The target was Nuclear receptor 2C2-associated protein, from Protostomia.

Target sequence: MTSVLKEGTFDYRLRAVFFRVSSVLNRDVKQFGKKHLFDDDEETCWNSDQGSPQWIDLNLHKKQTINTFHIQFQGGFVGRDCHLEAGFEDGSLEIVEHFYPEDINSLQIFKLKKPISAKHLRFVFKGSTDFFGRIVIYKLEILSTT

Starting minibinder: GKILTKREKKALANFKGSLSDLQKAAAKLKADIEKGLPKDQEAAKELLAEMEAKIEWIKEQIDEIEN

A model of the two together, with the target as the first chain:
Amino acid sequence: MTSVLKEGTFDYRLRAVFFRVSSVLNRDVKQFGKKHLFDDDEETCWNSDQGSPQWIDLNLHKKQTINTFHIQFQGGFVGRDCHLEAGFEDGSLEIVEHFYPEDINSLQIFKLKKPISAKHLRFVFKGSTDFFGRIVIYKLEILSTT
Amino acid sequence: GKILTKREKKALANFKGSLSDLQKAAAKLKADIEKGLPKDQEAAKELLAEMEAKIEWIKEQIDEIEN
Repeated sequence: MTSVLKEGTFDYRLRAVFFRVSSVLNRDVKQFGKKHLFDDDEETCWNSDQGSPQWIDLNLHKKQTINTFHIQFQGGFVGRDCHLEAGFEDGSLEIVEHFYPEDINSLQIFKLKKPISAKHLRFVFKGSTDFFGRIVIYKLEILSTT
Repeated sequence: GKILTKREKKALANFKGSLSDLQKAAAKLKADIEKGLPKDQEAAKELLAEMEAKIEWIKEQIDEIEN
């Protein structure tokens, strides 16, 4: 049975072919690695290493129309002056949205001004509320209408 | 005492690590200021004040988690 989709209401998990992150704290992939962004375990997280910028890079199986994303940070290690980049068939990335998270622990919802169609996405955290640039994310959800 | 969740334990570890790094950096900057080493003394003092404010904020977060 095919479910009915509501734009921006439900998370229809993007099927990433692969994804990368800018860094992992102490290179401890098991404890702090990228897999924790999408494993649906609320007690695991990606911890970046020190430095700015930090980023998450996603390559999808096919082009998706994106309208919303959710990020749950750890307060004290929240992205500052962030943007979303998107790439199409030609592979170049363009900035498509700026976002400014609050320094809090709860899940934050970011709705795009316009839906974008992309196969390559990059979330860029130009700074952090941590003095040394660390980012801690428990969950990243990307919502698609397709 | 308080029983901590896994998330609280992770947050505590992150805050304690950040606190240690920042305390060391602030102590070094303070010593450099006292020796007159920074070229822009007022900018250095402003940075030190920012570090010290953040140190106190982190201590408050640790206290809230532990108590």

Every structure and binding outcome here came from computation, and none was measured in an experiment.

## Candidate 1: K10P

Proline replaced the binder's K10, a first-helix residue that only grazed target Q31, E43, C45 and Y138. The predicted effect was neutral, and the starting design was kept. P10 rested against target E43 and Y138, and binder K9 gained a salt bridge to E43, while binder F15 and D21 each gave up a contact. The gains and losses may have cancelled.

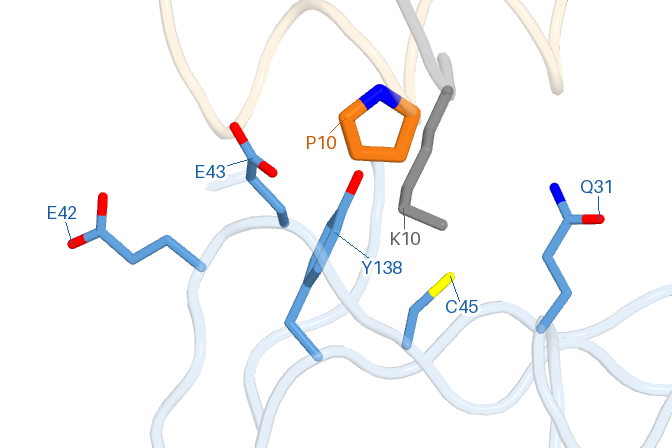
K10P, with the old side chain in gray, the new one in orange, and target residues including E43, C45 and Y138 in blue. These views use one predicted model apiece and draw its polar contacts as dashes; a bond that most other predictions lack is treated as absent in the text.

## Candidate 2: S18R

Binder S18, in the first helix, lay against target F77 and hydrogen-bonded to target D130. With arginine in its place, the candidate came out behind the starting design in the prediction. No reliable bound arrangement emerged, so contacts could not explain the loss. A long, positively charged side chain may have been hard to fit here, even beside an acid.

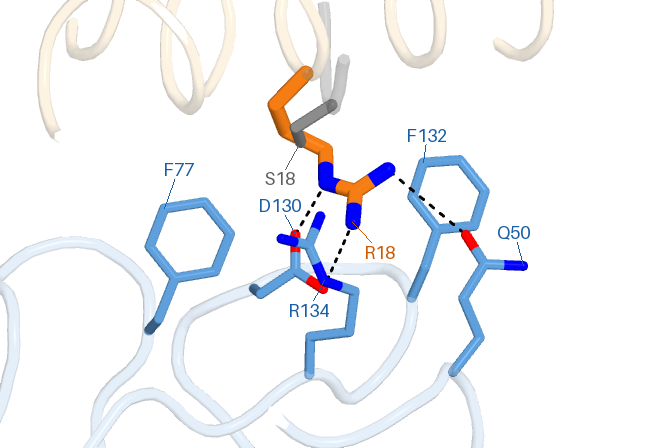
S18R beside target F77, D130, F132 and R134.

## Candidate 3: N14V

Valine replaced the binder's first-helix N14, which hydrogen-bonded to target N47 and touched F77. The replacement was expected to reduce affinity and was dropped. V14 still met F77, but its nonpolar side chain could not bond to N47. That missing bond was a plausible cause, along with lost packing against target Q74 and G76 elsewhere on the helix.

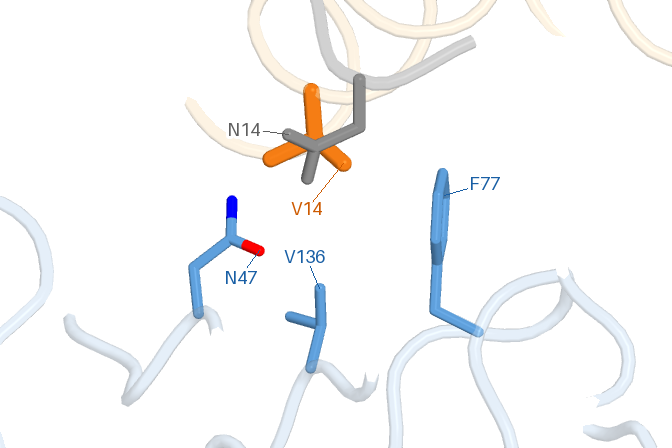
N14V with target N47, F77 and V136.

## Candidate 4: S18K

Lysine took the place of binder S18, the partner of target F77 and D130. The predicted effect was strongly negative, leaving the starting design in place. The modelled complex was too uncertain to read contacts from. Together with the arginine result, this suggested that long cations suited the site poorly, perhaps because target R134 lay nearby.

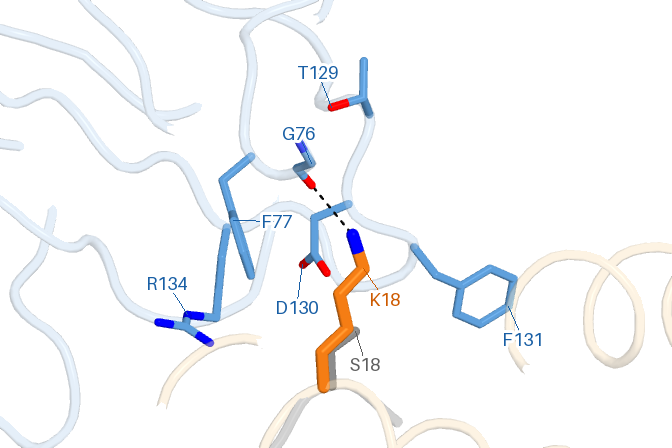
S18K among target G76, F77, D130 and R134.

## Candidate 5: A11E

Binder A11, which touched target Q74 from the first helix, became glutamate. This candidate came out ahead in the prediction and became the best design so far. E11 kept the packing and added a backbone hydrogen bond to Q74. Binder N14 also bonded to Q74, and binder K10 settled against target C45 and Y138, although binder F15 left target G76. E11 formed no salt bridge, so the benefit probably reflected better seating of the helix more than charge pairing.

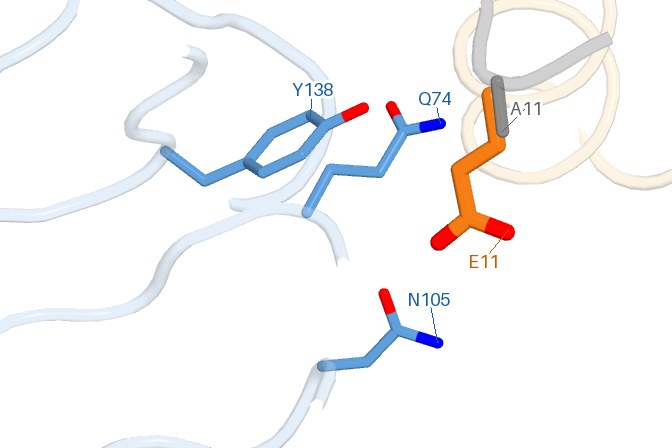
A11E next to target Q74, N105 and Y138.

## Candidate 6: F15W

With A11E carried forward, tryptophan replaced the binder's first-helix F15, which leaned on target F77. Predicted affinity was essentially unchanged, and phenylalanine stayed. The larger ring covered target G75 and G76 as well as F77, but extra coverage of this loop was apparently not enough to help.

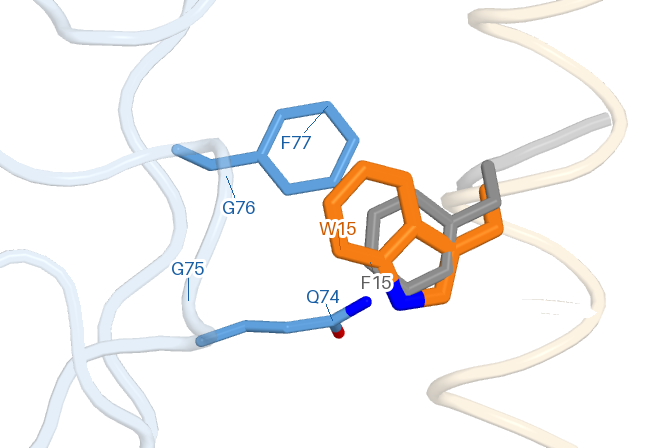
F15W against target Q74, G75, G76 and F77.

## Candidate 7: K6R

Near the start of the first helix, binder K6 contacted target E43 and formed a salt bridge with it. Its replacement by arginine came out level with the best design so far in the prediction and was not kept. R6 made the same interactions, suggesting that either positive side chain could serve.

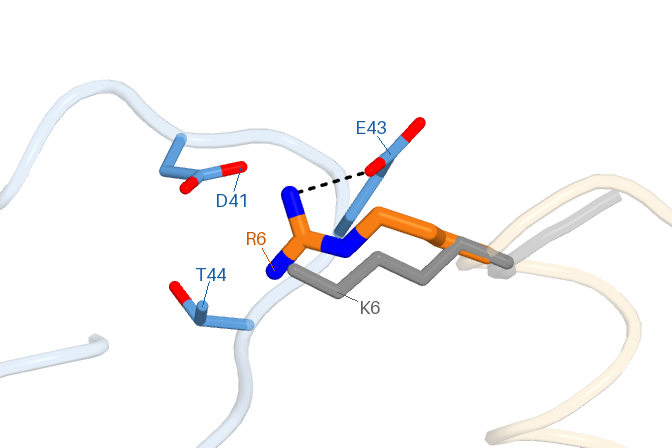
K6R near target D41, E43 and T44.

## Candidate 8: R7I

Isoleucine replaced the neighboring binder residue R7, which hydrogen-bonded to the backbone of target E42 and lay against Y138. The replacement was expected to enhance affinity and joined A11E in the best design so far. I7 only brushed Y138, binder K10 lost its packing, and a salt bridge between binder D21 and target R134 disappeared. These contacts did not explain the gain.

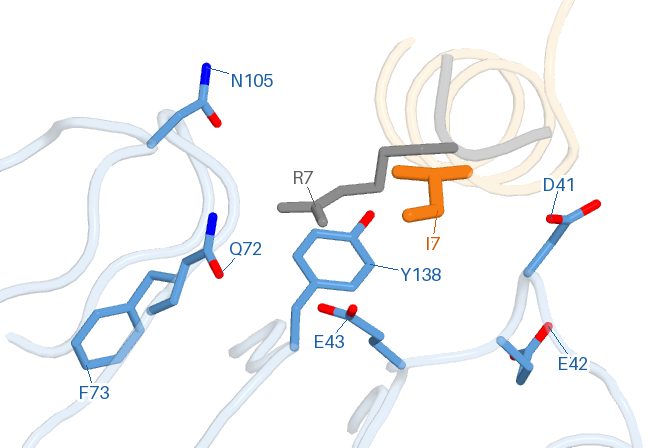
R7I with target E42, E43 and Y138.

## Candidate 9: K10P+F15Y

Proline replaced binder K10, then in only light contact with target T44, Q74 and Y138, and tyrosine replaced binder F15, which touched target F77. The pair came out far behind in the prediction and was set aside. P10 met target E43 and Y138. Y15 spread over target Q74, G75 and F77 and hydrogen-bonded to the G75 backbone, while binder D21 lost its bond to target Q50. Proline might have strained the helix, but it had been tolerated earlier, and this candidate did not separate the two replacements.

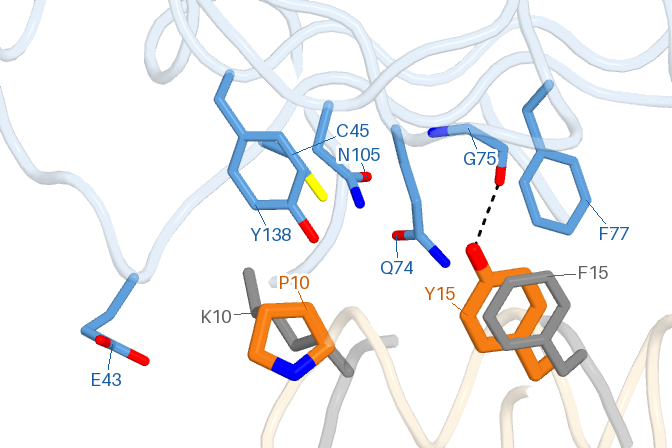
K10P+F15Y alongside target E43, Q74, G75, F77 and Y138.

## Candidate 10: S18Q

Binder S18, still touching target F77 and bonded to D130, became glutamine. The predicted effect was negative, so serine remained. Q18 preserved both interactions and added a hydrogen bond to the backbone of target G76. Binder D21 regained target R134 but lost Q50, binder F15 shifted from target F77 to G75, and binder L22 lost target F132. The longer side chain may have made its new bond at the expense of neighboring packing.

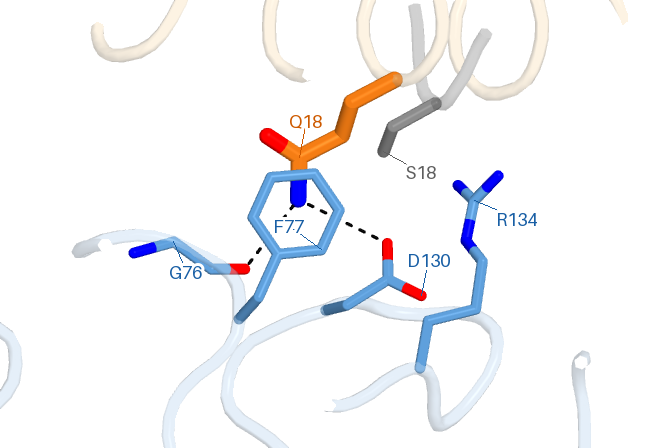
S18Q amid target G76, F77, D130 and R134.

## Candidate 11: F15Y+S18Q

Tyrosine and glutamine together replaced binder F15 and S18, which both touched target F77, with S18 also bonded to D130. The predicted effect was positive, and the best design so far now carried R7I+A11E+F15Y+S18Q. Y15 hydrogen-bonded to the backbone of target G75, and Q18 to the backbone of G76 and to D130. Both packed against F77, and W57 in the binder's second helix reached G75.

Since S18Q alone had fallen behind, tyrosine made the difference when glutamine was present. The two residues, about a helical turn apart, may have held the exposed backbone of the glycine loop jointly. F15Y was not tried alone with S18.

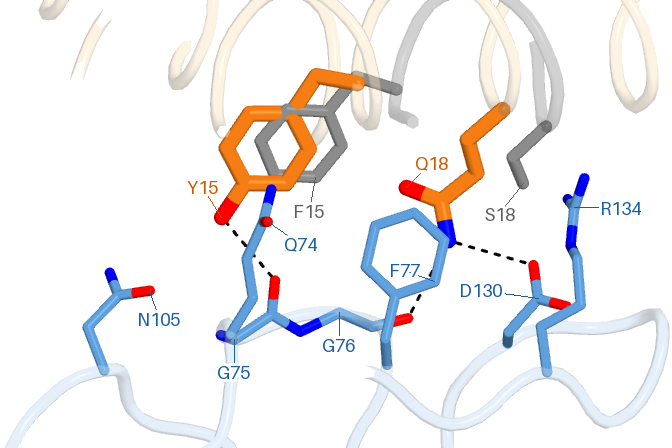
F15Y+S18Q facing target Q74, G75, G76, F77 and D130.

## Candidate 12: K10P

Proline replaced binder K10, which by now lay against target T44, C45 and Y138. This was expected to reduce affinity, and lysine was retained. P10 touched only target E43, which binder I7 no longer reached, though binder E11 gained a backbone hydrogen bond to Y138. A replacement that had been neutral at the start probably cost more once lysine had packing to lose.

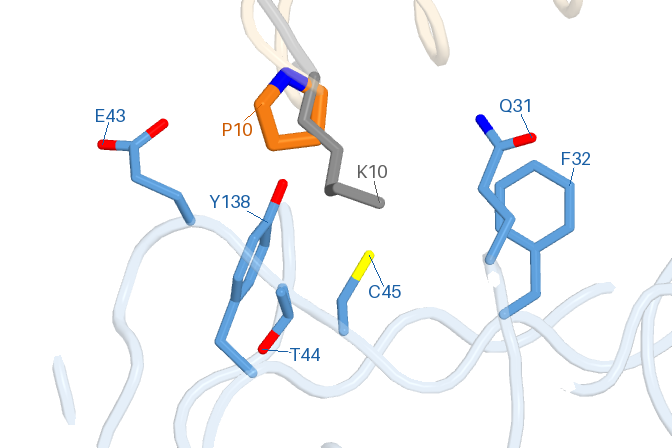
K10P beside target E43, T44, C45 and Y138.

## Candidate 13: E11D

Binder E11, which touched target Q74 and Y138 and made a backbone hydrogen bond to Q74, was shortened to aspartate. The prediction showed no real change, so glutamate stayed. D11 kept both interactions with Q74 and traded packing on Y138 for a hydrogen bond to it. Either acid seemed to fit.

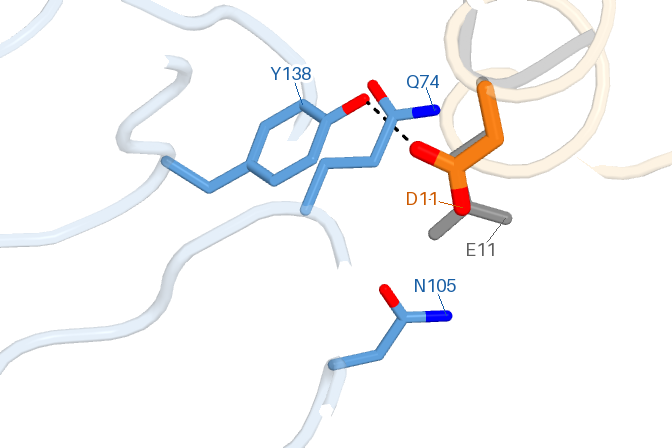
E11D with target Q74, N105 and Y138.

## Candidate 14: K10I

Isoleucine was placed at binder position 10, where lysine contacted target T44, C45 and Y138. The candidate drew level in the prediction and was not carried forward. I10 only skimmed target E43, C45 and Y138. Lysine's packing therefore looked dispensable, and proline's cost in candidate 12 may also have involved its constrained backbone.

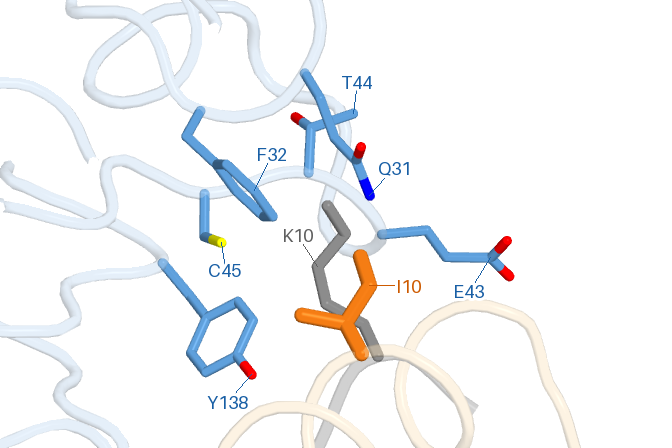
K10I near target E43, T44, C45 and Y138.

## Candidate 15: N14S

Serine replaced binder N14, which hydrogen-bonded to target N47 and Q74 and sat against Q74 and F77. The replacement was expected to reduce affinity sharply and was discarded. The binder could not be placed with confidence, leaving its contacts unknown. Serine was probably too short to span N47 and Q74. With the valine result, this pointed to a need for both the reach and the polarity of asparagine.

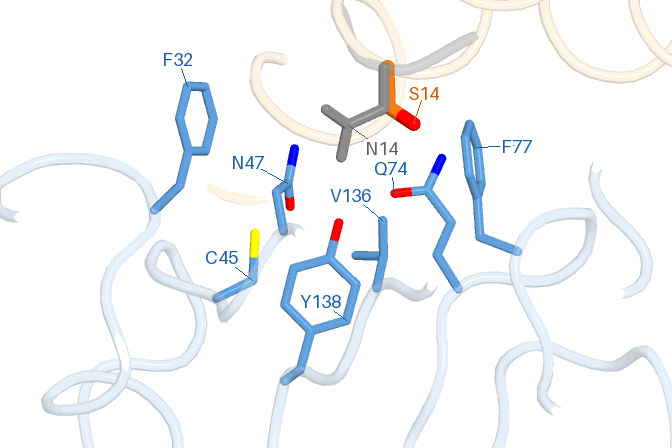
N14S laid onto the earlier design's pose, with target N47, Q74 and F77.

## Candidate 16: D21E

The binder's first-helix D21, which touched target F132 and formed a salt bridge with R134, was lengthened to glutamate. The candidate came out behind in the prediction, and aspartate stayed. E21 kept both interactions and binder K10 gained target F32, so the contacts offered no clear explanation. The shorter acid may simply have met R134 with better geometry.

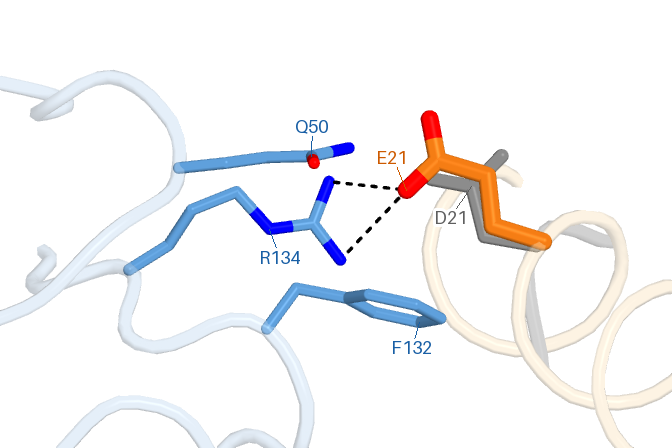
D21E next to target Q50, F132 and R134.

## Candidate 17: Q18I+A25R

Isoleucine replaced binder Q18, which touched target F77 and bonded to D130 and the G76 backbone. Arginine replaced binder A25, which met target F132 farther along the first helix. The predicted effect was strongly negative, and neither was kept. No dependable complex was obtained. Isoleucine could not supply glutamine's hydrogen bonds, and arginine might have crowded F132, but their shares of the loss could not be separated.

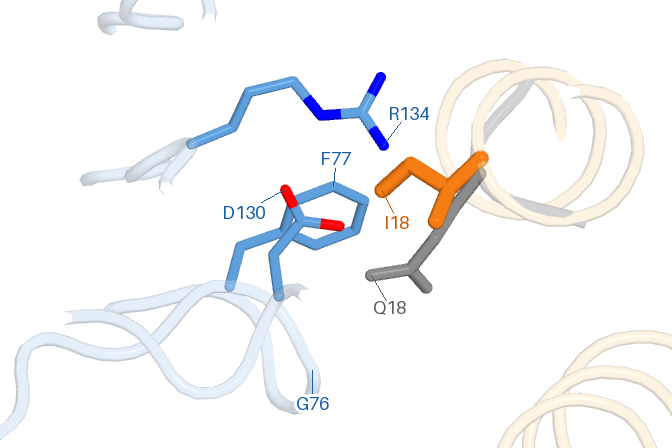
Q18I laid onto the earlier design's pose, with target G76, F77, D130 and R134.

## Candidate 18: E11W+L22W

Tryptophans replaced two first-helix binder residues: E11, against target Q74 and Y138, and L22, against target F131 and F132. In the prediction the pair fell far behind the best design so far and was dropped. W11 added contact with target N105, and W22 added packing and a hydrogen bond with target D130. However, binder A25, K54 and W57 lost their packing on target F132, F131 and G75, respectively. One or both bulky rings may have held the rest of the binder away.

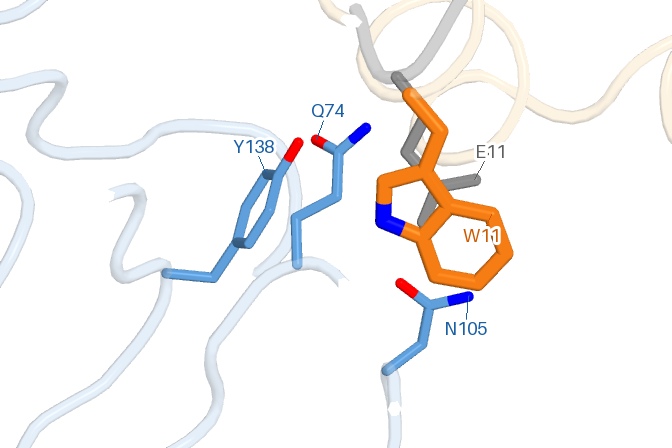
E11W beside target Q74, N105 and Y138.

## Candidate 19: Q18Y

Tyrosine replaced binder Q18, which linked the target's G76 backbone to D130 while touching F77. A large loss of affinity was predicted, so glutamine was retained. Y18 lay against target F77, D130 and F132 and bonded to the F131 backbone, but both of glutamine's hydrogen bonds were gone. Binder K54, in the second helix, also lost its bond to the backbone of target T129. The rigid ring was probably a poor fit between the two loops.

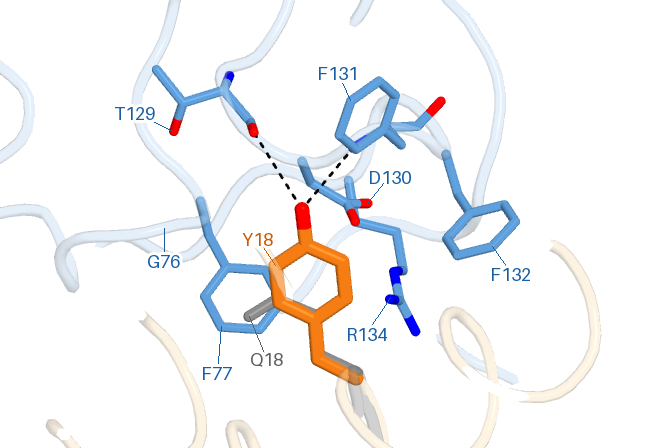
Q18Y among target G76, F77, D130, F131 and F132.

## The best design overall

Candidate 11, carrying R7I+A11E+F15Y+S18Q, ranked highest in the series. It came out far ahead of the starting design in the prediction, and its interface was modelled with confidence.

Final sequence: GKILTKIEKKELANYKGQLSDLQKAAAKLKADIEKGLPKDQEAAKELLAEMEAKIEWIKEQIDEIEN

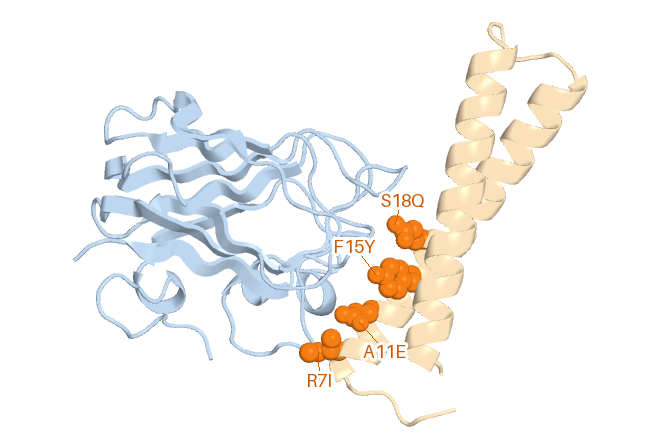
The whole final complex, with the target in pale blue, the binder in pale orange, and the side chains that differ from the start as orange spheres.

## What the target wanted from a binder

The predictions favored a first helix laid across the target loops containing Q74 to F77 and T129 to R134, with binder positions 14, 15 and 18 gathered around target F77. Position 14 favored asparagine, whose amide linked target N47 and Q74. Positions 15 and 18 did best as a tyrosine and glutamine pair, bonding to the backbone of target G75 and G76 and to D130. Glutamine without that tyrosine was unfavorable.

Around this center, binder position 11 accepted either acid beside target Q74, whereas position 21 favored aspartate over glutamate opposite target R134. Position 6 took lysine or arginine against target E43, and position 10 took lysine or isoleucine. Position 7 favored isoleucine over arginine for reasons the contacts did not reveal. Binder L22, A25, M51 and K54 covered target F131 and F132, and binder W57 covered the glycine loop, though none of these was varied alone.

The predictions argued against arginine, lysine or tyrosine at binder position 18, valine or serine at 14, and proline at 10, which was neutral at best. They also strongly disfavored the pairs Q18I+A25R and E11W+L22W. Added bulk did not help merely by touching more of the target. The favored central side chains were those sized to make hydrogen bonds while leaving their neighbors' packing intact.